# Fitting a minibinder to a *Streptomyces* chorismate mutase

An arginine stands on one helix of this site, its positive charge at the edge of a greasy strip of leucines and methionines. It belongs to chorismate mutase from *Streptomyces* sp. QHH-9511, the target of a 67-residue minibinder.

Target sequence: MTVNIAEKTGARTDEAAALIGDARERIDALDDRIIGLIQERMAVSAVIQEARIGSGGRRVNLAREMEVLGHYRDALGKPGTSLAMTVLELCRGRV

Starting binder: SEEEERKQRREEEIEISVLYSLFELLNDYDEAVKNGASEGIVISIAISIAIASPAVSILLKRQKLNQ

The predicted pose of the binder on its target:
């Protein structure tokens, strides 16, 4: 019949289970947006890398990477720095 | 040449590693202070930052001026 909400949510009342279920739907939507933004950043980064290389510059710009790391660290702290490193790695890994 | 491309990628990897190590040390420092780590631990991390920061500055200057 319906899925056992207590097993999915860990909640012991129908009211708590419904709240958690609704919040999880919102979280899933946010994750889709985050993933999409990262993919867009990867595409934009590829364009920038090609322009930089084409002008005679380096594939990787350290000053820009430092700016991004600082921005994420300022906004999200220590986990934000780690997130930025991963995002930057994704953006560099494709030529 | 292919050899020159491999050398350039290795140099980029090293430069990236140095930059990222500085930020990991900055995070380690902040965490140590926040959690009340011993003075010796905090000072040790601060010394590491003092060594790493000029190395990053040199790399940034080299990239801007020579490339």
């Amino acid at each position: 019949m319906t899925v056992n909400i207590a097993e999915k949510t860990g909640a012991r009342t129908d009211e708590a289970a419904a709240l958690i279920g609704d919040a999880r739907e919102r979280i899933d939507a946010l994750d889709d947006r985050i993933i999409g933004l990262i993919q867009e950043r990867m595409a934009v980064s590829a364009v920038i890398q090609e322009a930089r290389i084409g002008s005679g510059g380096r594939r990787v710009n350290l000053a820009r990477e430092m700016e991004v790391l600082g921005h994420y660290r300022d906004a999200l702290g220590k986990p934000g720095t780690s997130l930025a490193m991963t995002v930057l790695e994704l953006c560099r890994g494709r030529v | 040449s292919e050899e020159e491309e491999r050398k350039q990628r290795r140099e980029e990897e090293i430069e990236i590693s140095v930059l990222y190590s500085l930020f990991e040390l900055l995070n380690d420092y902040d965490e140590a202070v926040k959690n009340g780590a011993s003075e010796g631990i905090v000072i040790s991390i601060a010394i590491s930052i003092a060594i790493a920061s000029p190395a990053v500055s040199i790399l940034l200057k080299r990239q801007k001026l020579n490339q």

That arginine is the target's Arg73. The binder's first helix lies along the strip, from the target's Arg58 and Arg59 loop to Lys78, while its second helix meets the target around Leu62. All structures and binding outcomes here come from computation, and none has been measured. Each trial mutates the incumbent, the best design so far, and is compared with it.

## Along the first helix

Problem: What happens when the binder takes Arg9→Glu, Ile16→Phe, Leu19→Gly and Leu59→Phe together?

Solution: It ranks worse, with no reliable binding pose. In the starting design, Ile16 rests against the target's Val60 and Arg92, and Leu19 against its Glu65, Met66 and Leu69. Glycine removes that leucine's side chain and tends to loosen helices, a plausible cost, though no mutation is isolated.

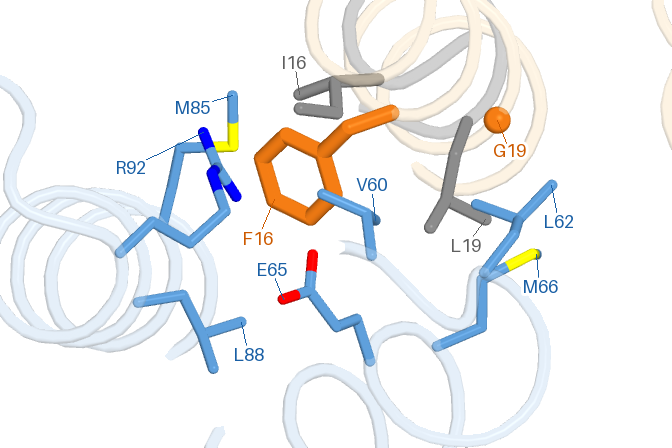
Ile16→Phe and Leu19→Gly near target Val60, Glu65, Met66 and Arg92, with old side chains gray, new ones orange and target residues blue. Dashes in these pictures mark polar contacts in a single prediction; the text counts only contacts that most of the models share.

Problem: How does Asn27→Asp fare?

Solution: It ranks far better and becomes the incumbent. The binder's Asn27 only leans on the target's Lys78. Aspartate keeps that contact and adds a salt bridge to target Arg73 and a hydrogen bond to target Thr81, although binder Phe23 loses touch with that threonine. A negative charge on a side chain of nearly the same shape seems well suited to this basic corner.

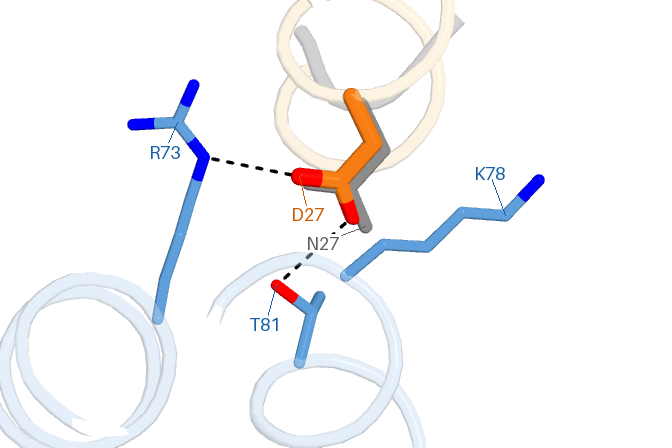
Asn27→Asp with target Arg73, Lys78 and Thr81.

Problem: What about Glu24→Gly, Asp27→Leu, Leu60→Ile and Lys61→Ile?

Solution: The combination ranks far worse, and its pose is uncertain. Leucine cannot make Asp27's salt bridge or hydrogen bond, which may explain much of the drop. A glycine in the first helix and a reshaped contact between binder position 60 and the target's Leu62 and Ala63 could also contribute.

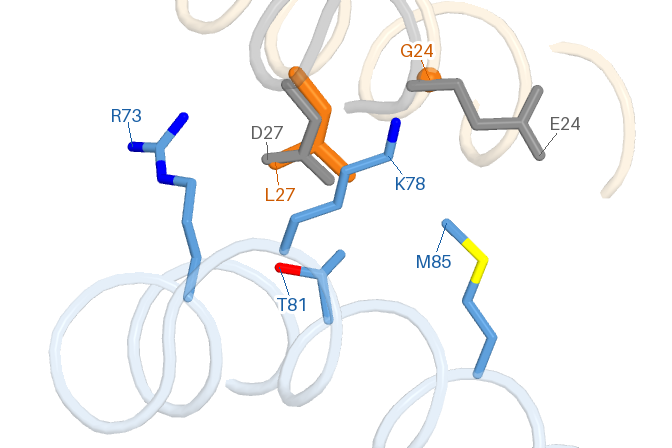
Asp27→Leu and Glu24→Gly with target Arg73, Lys78, Thr81 and Met85.

## Around the arginine loop

Problem: Does Gln63→Glu, on the second helix, change the ranking?

Solution: Yes, it is a better predicted binder and is carried forward. Glutamine hydrogen-bonds to the backbone of the target's Val60 and Leu62. Glutamate bonds to the backbone of target Leu62 and Ala63, stays against Asn61 and adds a salt bridge to Arg58. A carboxylate probably suits a spot that offers both backbone donors and positive charge.

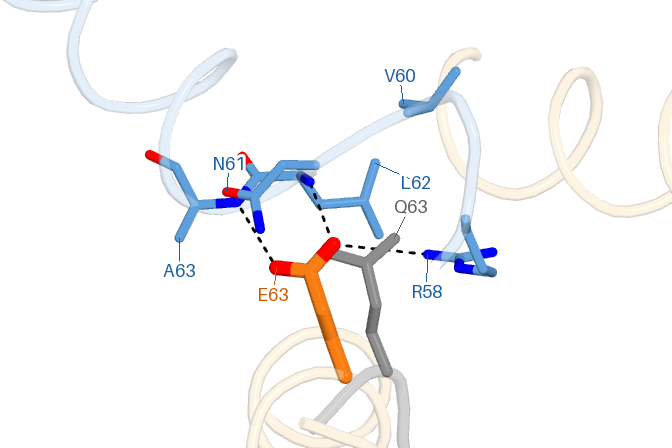
Gln63→Glu with target Arg58, Val60, Asn61, Leu62 and Ala63.

Problem: What does the charge reversal Arg9→Glu do alone?

Solution: The ranking is essentially unchanged, so the incumbent stays. The binder's Arg9 sits near the target's like-charged Arg59 in the starting design, but has no lasting target contact in the incumbent. Glutamate finds none either.

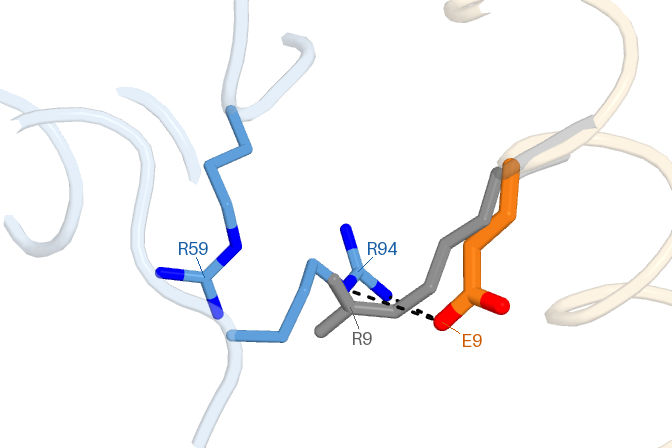
Arg9→Glu with target Arg59 and Arg94.

## The central strip and Leu62

Problem: How does the binder respond to Phe23→Met?

Solution: It ranks worse. The phenylalanine ring spans the target's Met66, Leu69, Gly70 and Arg73, whereas methionine reaches only Leu69. Glycine leaves room on a helix surface, and a broad ring likely fills that space better than a thin, flexible chain.

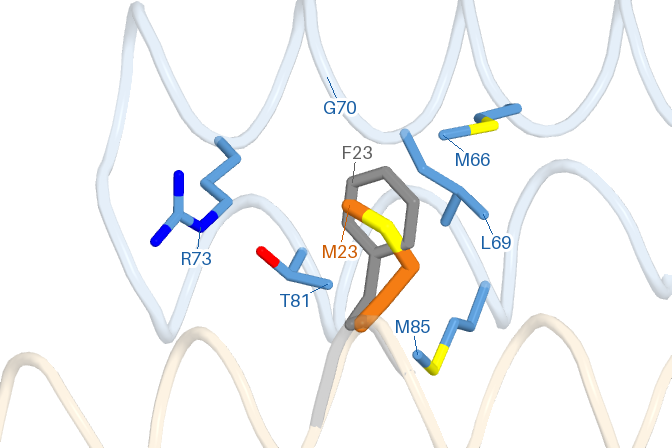
Phe23→Met with target Met66, Leu69, Gly70 and Arg73.

Problem: Where does Leu59→Val land?

Solution: It is a far poorer predicted binder. Both side chains merely graze the target's Leu62, so the contacts do not explain the drop. Valine is smaller and less comfortable in helices, and may disturb the binder's own second helix.

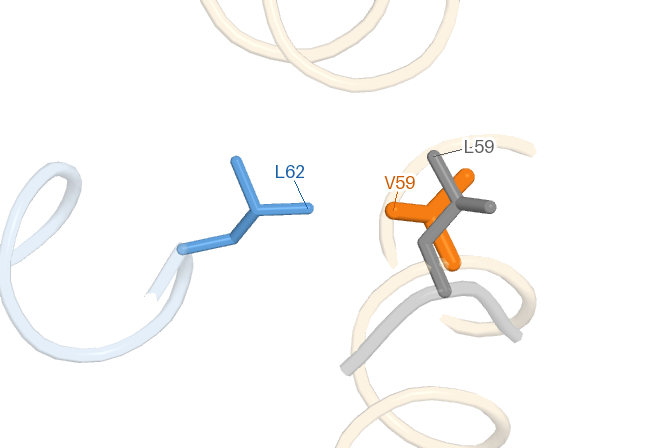
Leu59→Val beside target Leu62.

Problem: And Leu59→Tyr?

Solution: This one ranks about level, and leucine is retained. Tyrosine settles more fully against the target's Leu62, while binder Leu19 also reaches that residue and binder Glu12 meets target Arg58. There appears to be room for a ring, but the added contact brings no predicted gain.

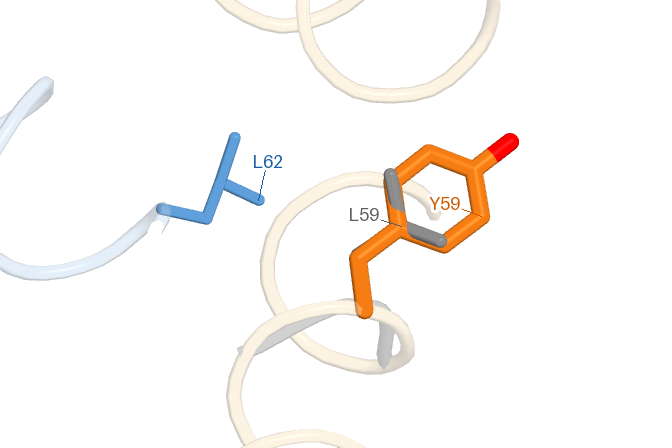
Leu59→Tyr beside target Leu62.

## The acids facing the loop

Problem: What follows from Glu12→Asp?

Solution: The design ranks about the same and is not adopted. The shorter acid keeps glutamate's contact with the target's Val60 and forms a salt bridge to its Arg58. Such an exposed ion pair may be worth little, since water competes for both charges.

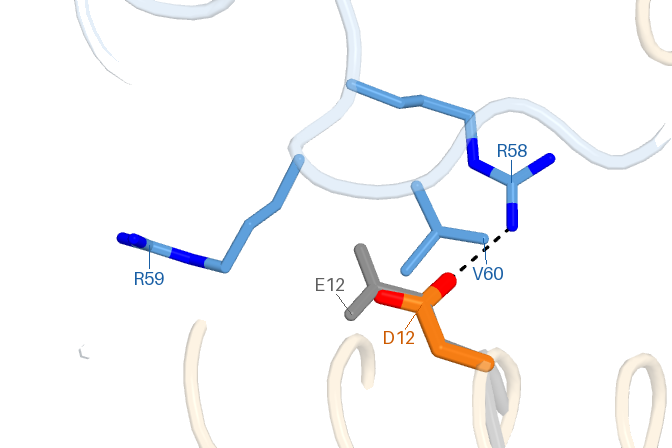
Glu12→Asp with target Arg58, Arg59 and Val60.

Problem: What is the effect of Glu63→Gly?

Solution: The binder ranks worse. Glycine barely brushes the target's Arg58, giving up the salt bridge, the backbone hydrogen bonds and the packing against target Asn61 and Leu62. Binder Leu19 gains contact with Leu62, apparently too little to make up for this.

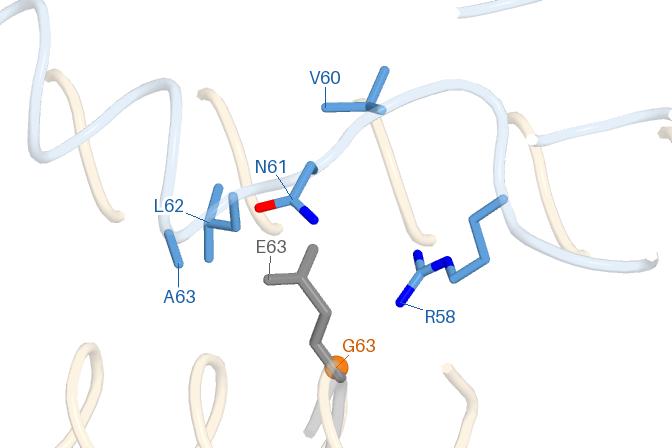
Glu63→Gly with target Arg58, Asn61, Leu62 and Ala63.

## The face toward Leu69 and Met85

Problem: How do Arg9→Tyr, Ile16→Gln, Phe23→Leu and Glu24→Asp do as a set?

Solution: They rank far worse, and no dependable pose emerges. Glutamine puts a polar group where the binder's Ile16 meets the target's Val60, and leucine replaces the ring beside target Gly70. Either could weaken the hydrophobic face, but their effects cannot be separated from the rest.

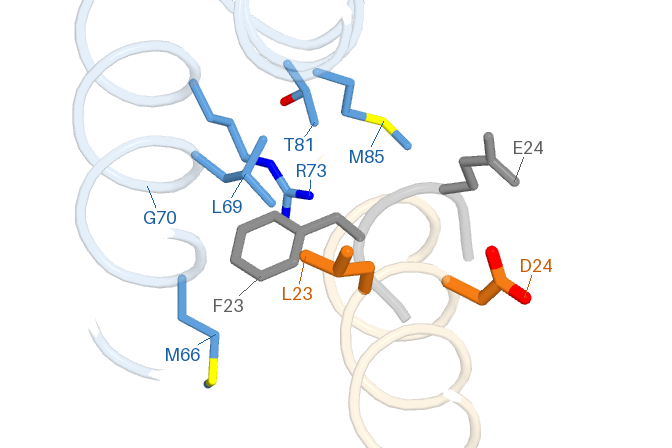
Phe23→Leu and Glu24→Asp with target Met66, Leu69, Gly70, Arg73 and Met85.

Problem: How does Leu19→Met compare?

Solution: It is a poorer predicted binder. Methionine keeps leucine's contacts with the target's Glu65, Met66 and Leu69 and extends to Leu62, so lost contact is not the explanation. Perhaps compact leucine fits more snugly, or methionine pays more to hold its flexible chain still.

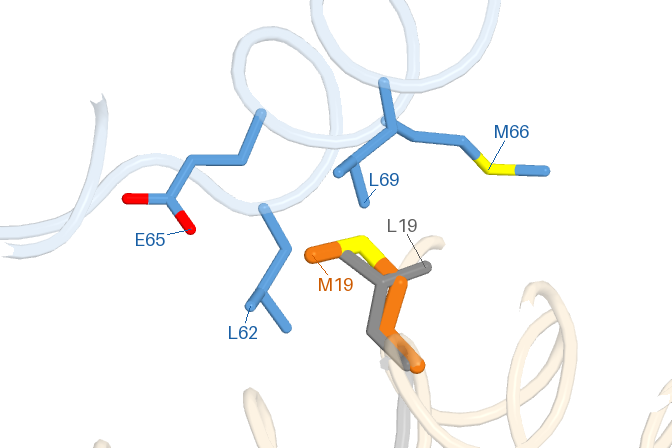
Leu19→Met with target Leu62, Glu65, Met66 and Leu69.

Problem: What comes of Arg9→Tyr, Glu15→Asp, Tyr20→Glu and Val56→Leu?

Solution: The variant ranks far worse and cannot be placed with confidence. In the incumbent, Tyr20 hydrogen-bonds to the target's Glu65 and Arg92 while lying against Leu69 and Met85. Glutamate loses the ring and could repel Glu65. Shortening binder Glu15 might also strain its salt bridge to target Arg58, though neither idea is tested alone.

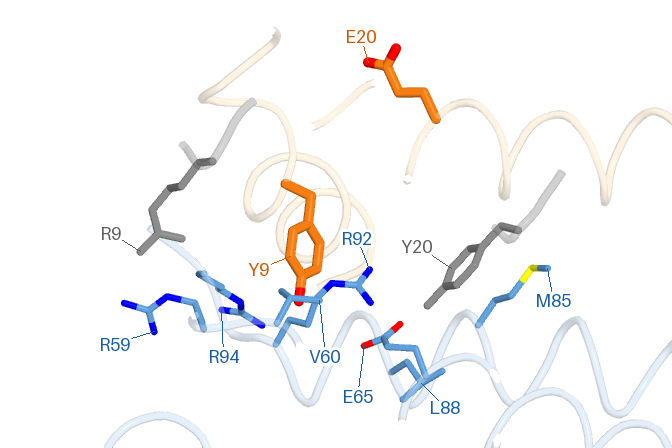
Tyr20→Glu and Arg9→Tyr, laid onto the earlier design's pose, with target Arg59, Glu65, Met85 and Arg92.

Problem: What about Arg9→Glu, Glu24→Trp, Pro54→Ile and Lys61→Ile?

Solution: This set ranks better and becomes the incumbent, with all four mutations kept. Where Glu24 only skims the target's Met85, tryptophan lies against it, and binder Phe23 regains contact with target Thr81. Binder positions 9, 54 and 61 make no persistent target contact before or after.

An aromatic ring against methionine is a plausible gain, but so is removing a proline from the second helix. Arg9→Glu is neutral on its own, and the credit cannot be assigned further.

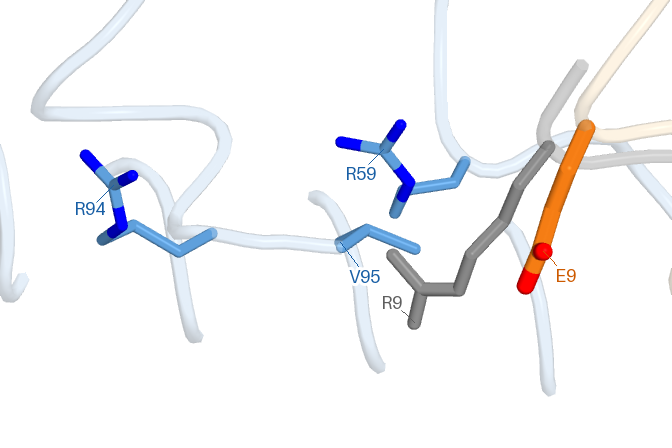
Arg9→Glu with target Arg59, Arg94 and Val95.

## Across both helices

Problem: How does the binder fare with Gln8→Asn, Leu26→Ile, Leu59→Ala and Leu60→Arg?

Solution: It ranks far worse. Leu59, which sits against the target's Leu62 in this incumbent, shrinks to an alanine that hardly reaches it. Arginine at binder position 60 keeps Leu62 but trades target Ala63 for Met66, bringing charge to a greasy surface. Binder Glu12 also loses the salt bridge it makes to target Arg59 in the incumbent. Positions 8 and 26 have little contact either way, so the second helix is the likelier cause.

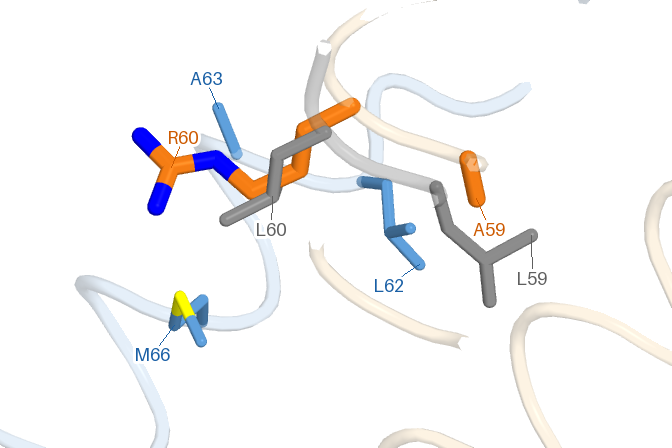
Leu60→Arg and Leu59→Ala with target Leu62, Ala63 and Met66.

Problem: What does Tyr20→Arg do?

Solution: It gives a poorer predicted binder. Arginine retains only the contact with the target's Met85, losing Leu69 and the hydrogen bonds to Glu65 and Arg92. Farther off, binder Glu12 and Glu31 let go of target Arg59 and Lys78. Tyrosine's ring and hydroxyl seem to serve this mixed surface better than a charged side chain.

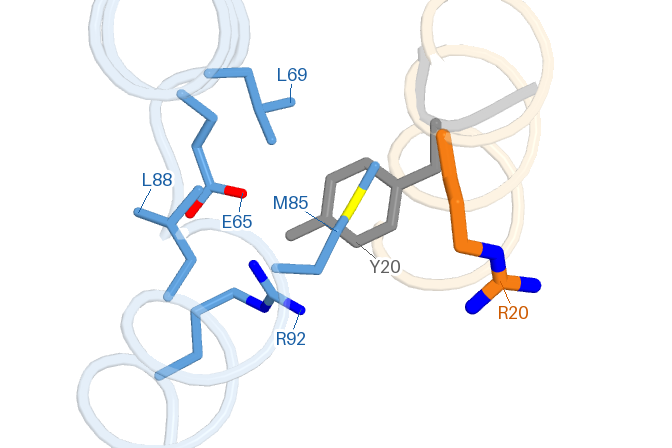
Tyr20→Arg with target Glu65, Leu69, Met85 and Arg92.

Problem: Where do Glu15→Lys, Phe23→Met, Glu31→Arg and Glu63→Pro leave the design?

Solution: It ranks far worse, without a trustworthy pose. Phe23→Met is already unfavorable alone. In addition, positive side chains replace the acids that face the target's Arg58 and Lys78, and proline cannot make Glu63's hydrogen bonds to the target backbone. These costs may well accumulate.

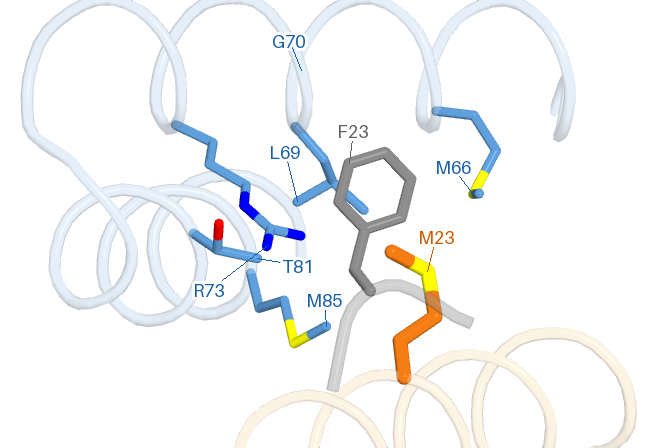
Phe23→Met with target Met66, Leu69, Gly70, Arg73 and Thr81.

Problem: What is the result of Glu9→Asp, Glu15→Arg, Leu26→Asn and Leu59→Val?

Solution: The result is a far poorer predicted binder. Asp9 gains a salt bridge to the target's Arg59, but binder Glu12 loses its own, and binder Phe23 parts from target Arg73. Arg15 replaces a salt bridge to target Arg58 with like charges at close range, while Val59 pulls back from target Leu62. The repulsion probably hurts, although Leu59→Val alone produces a large drop in an earlier incumbent.

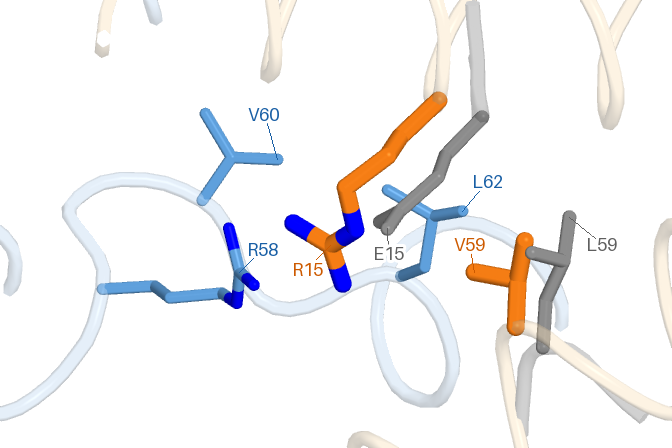
Glu15→Arg and Leu59→Val with target Arg58, Val60 and Leu62.

## The whole interface

The best design carries Arg9→Glu, Glu24→Trp, Asn27→Asp, Pro54→Ile, Lys61→Ile and Gln63→Glu. It ranks far better than the start, and its interface is predicted with confidence.

Final binder: SEEEERKQEREEEIEISVLYSLFWLLDDYDEAVKNGASEGIVISIAISIAIASIAVSILLIREKLNQ

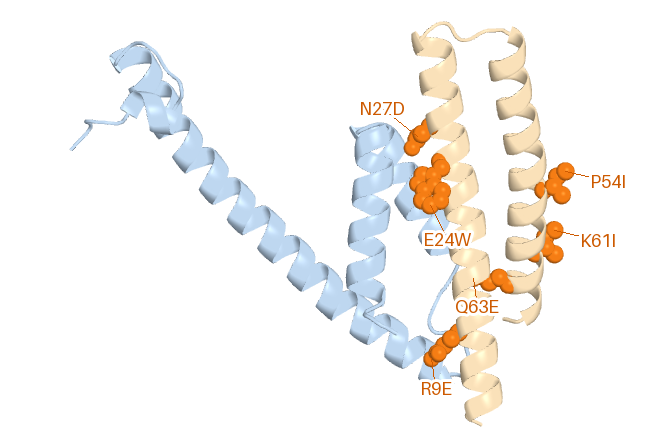
The final complex, with the target pale blue, the binder pale orange and side chains that differ from the start shown as orange spheres.

The predictions favor a hydrophobic center flanked by acids. In the center, the binder does best with Leu19 against the target's Met66 and Leu69, Tyr20 reaching its Glu65 and Arg92, and Phe23 covering its Gly70. Binder Ile16 and Trp24 extend that surface to target Val60 and Met85, though neither is tested alone. Beside target Leu62, binder position 59 takes leucine or tyrosine, with Leu60 alongside.

On one flank, binder Asp27 gives the clearest single gain and joins Asp30 at the target's Arg73. On the other, binder Glu12 and Glu15 pair with target Arg59 and Arg58. Binder Glu63 holds the nearby target backbone, even though its salt bridge to Arg58 is absent from the final model.

The predictions disfavor methionine at binder positions 19 and 23, arginine at 20, valine at 59 and glycine at 63. Less certainly, since the evidence comes from combined mutations, they also argue against positive charges facing the target's Arg58 and Lys78.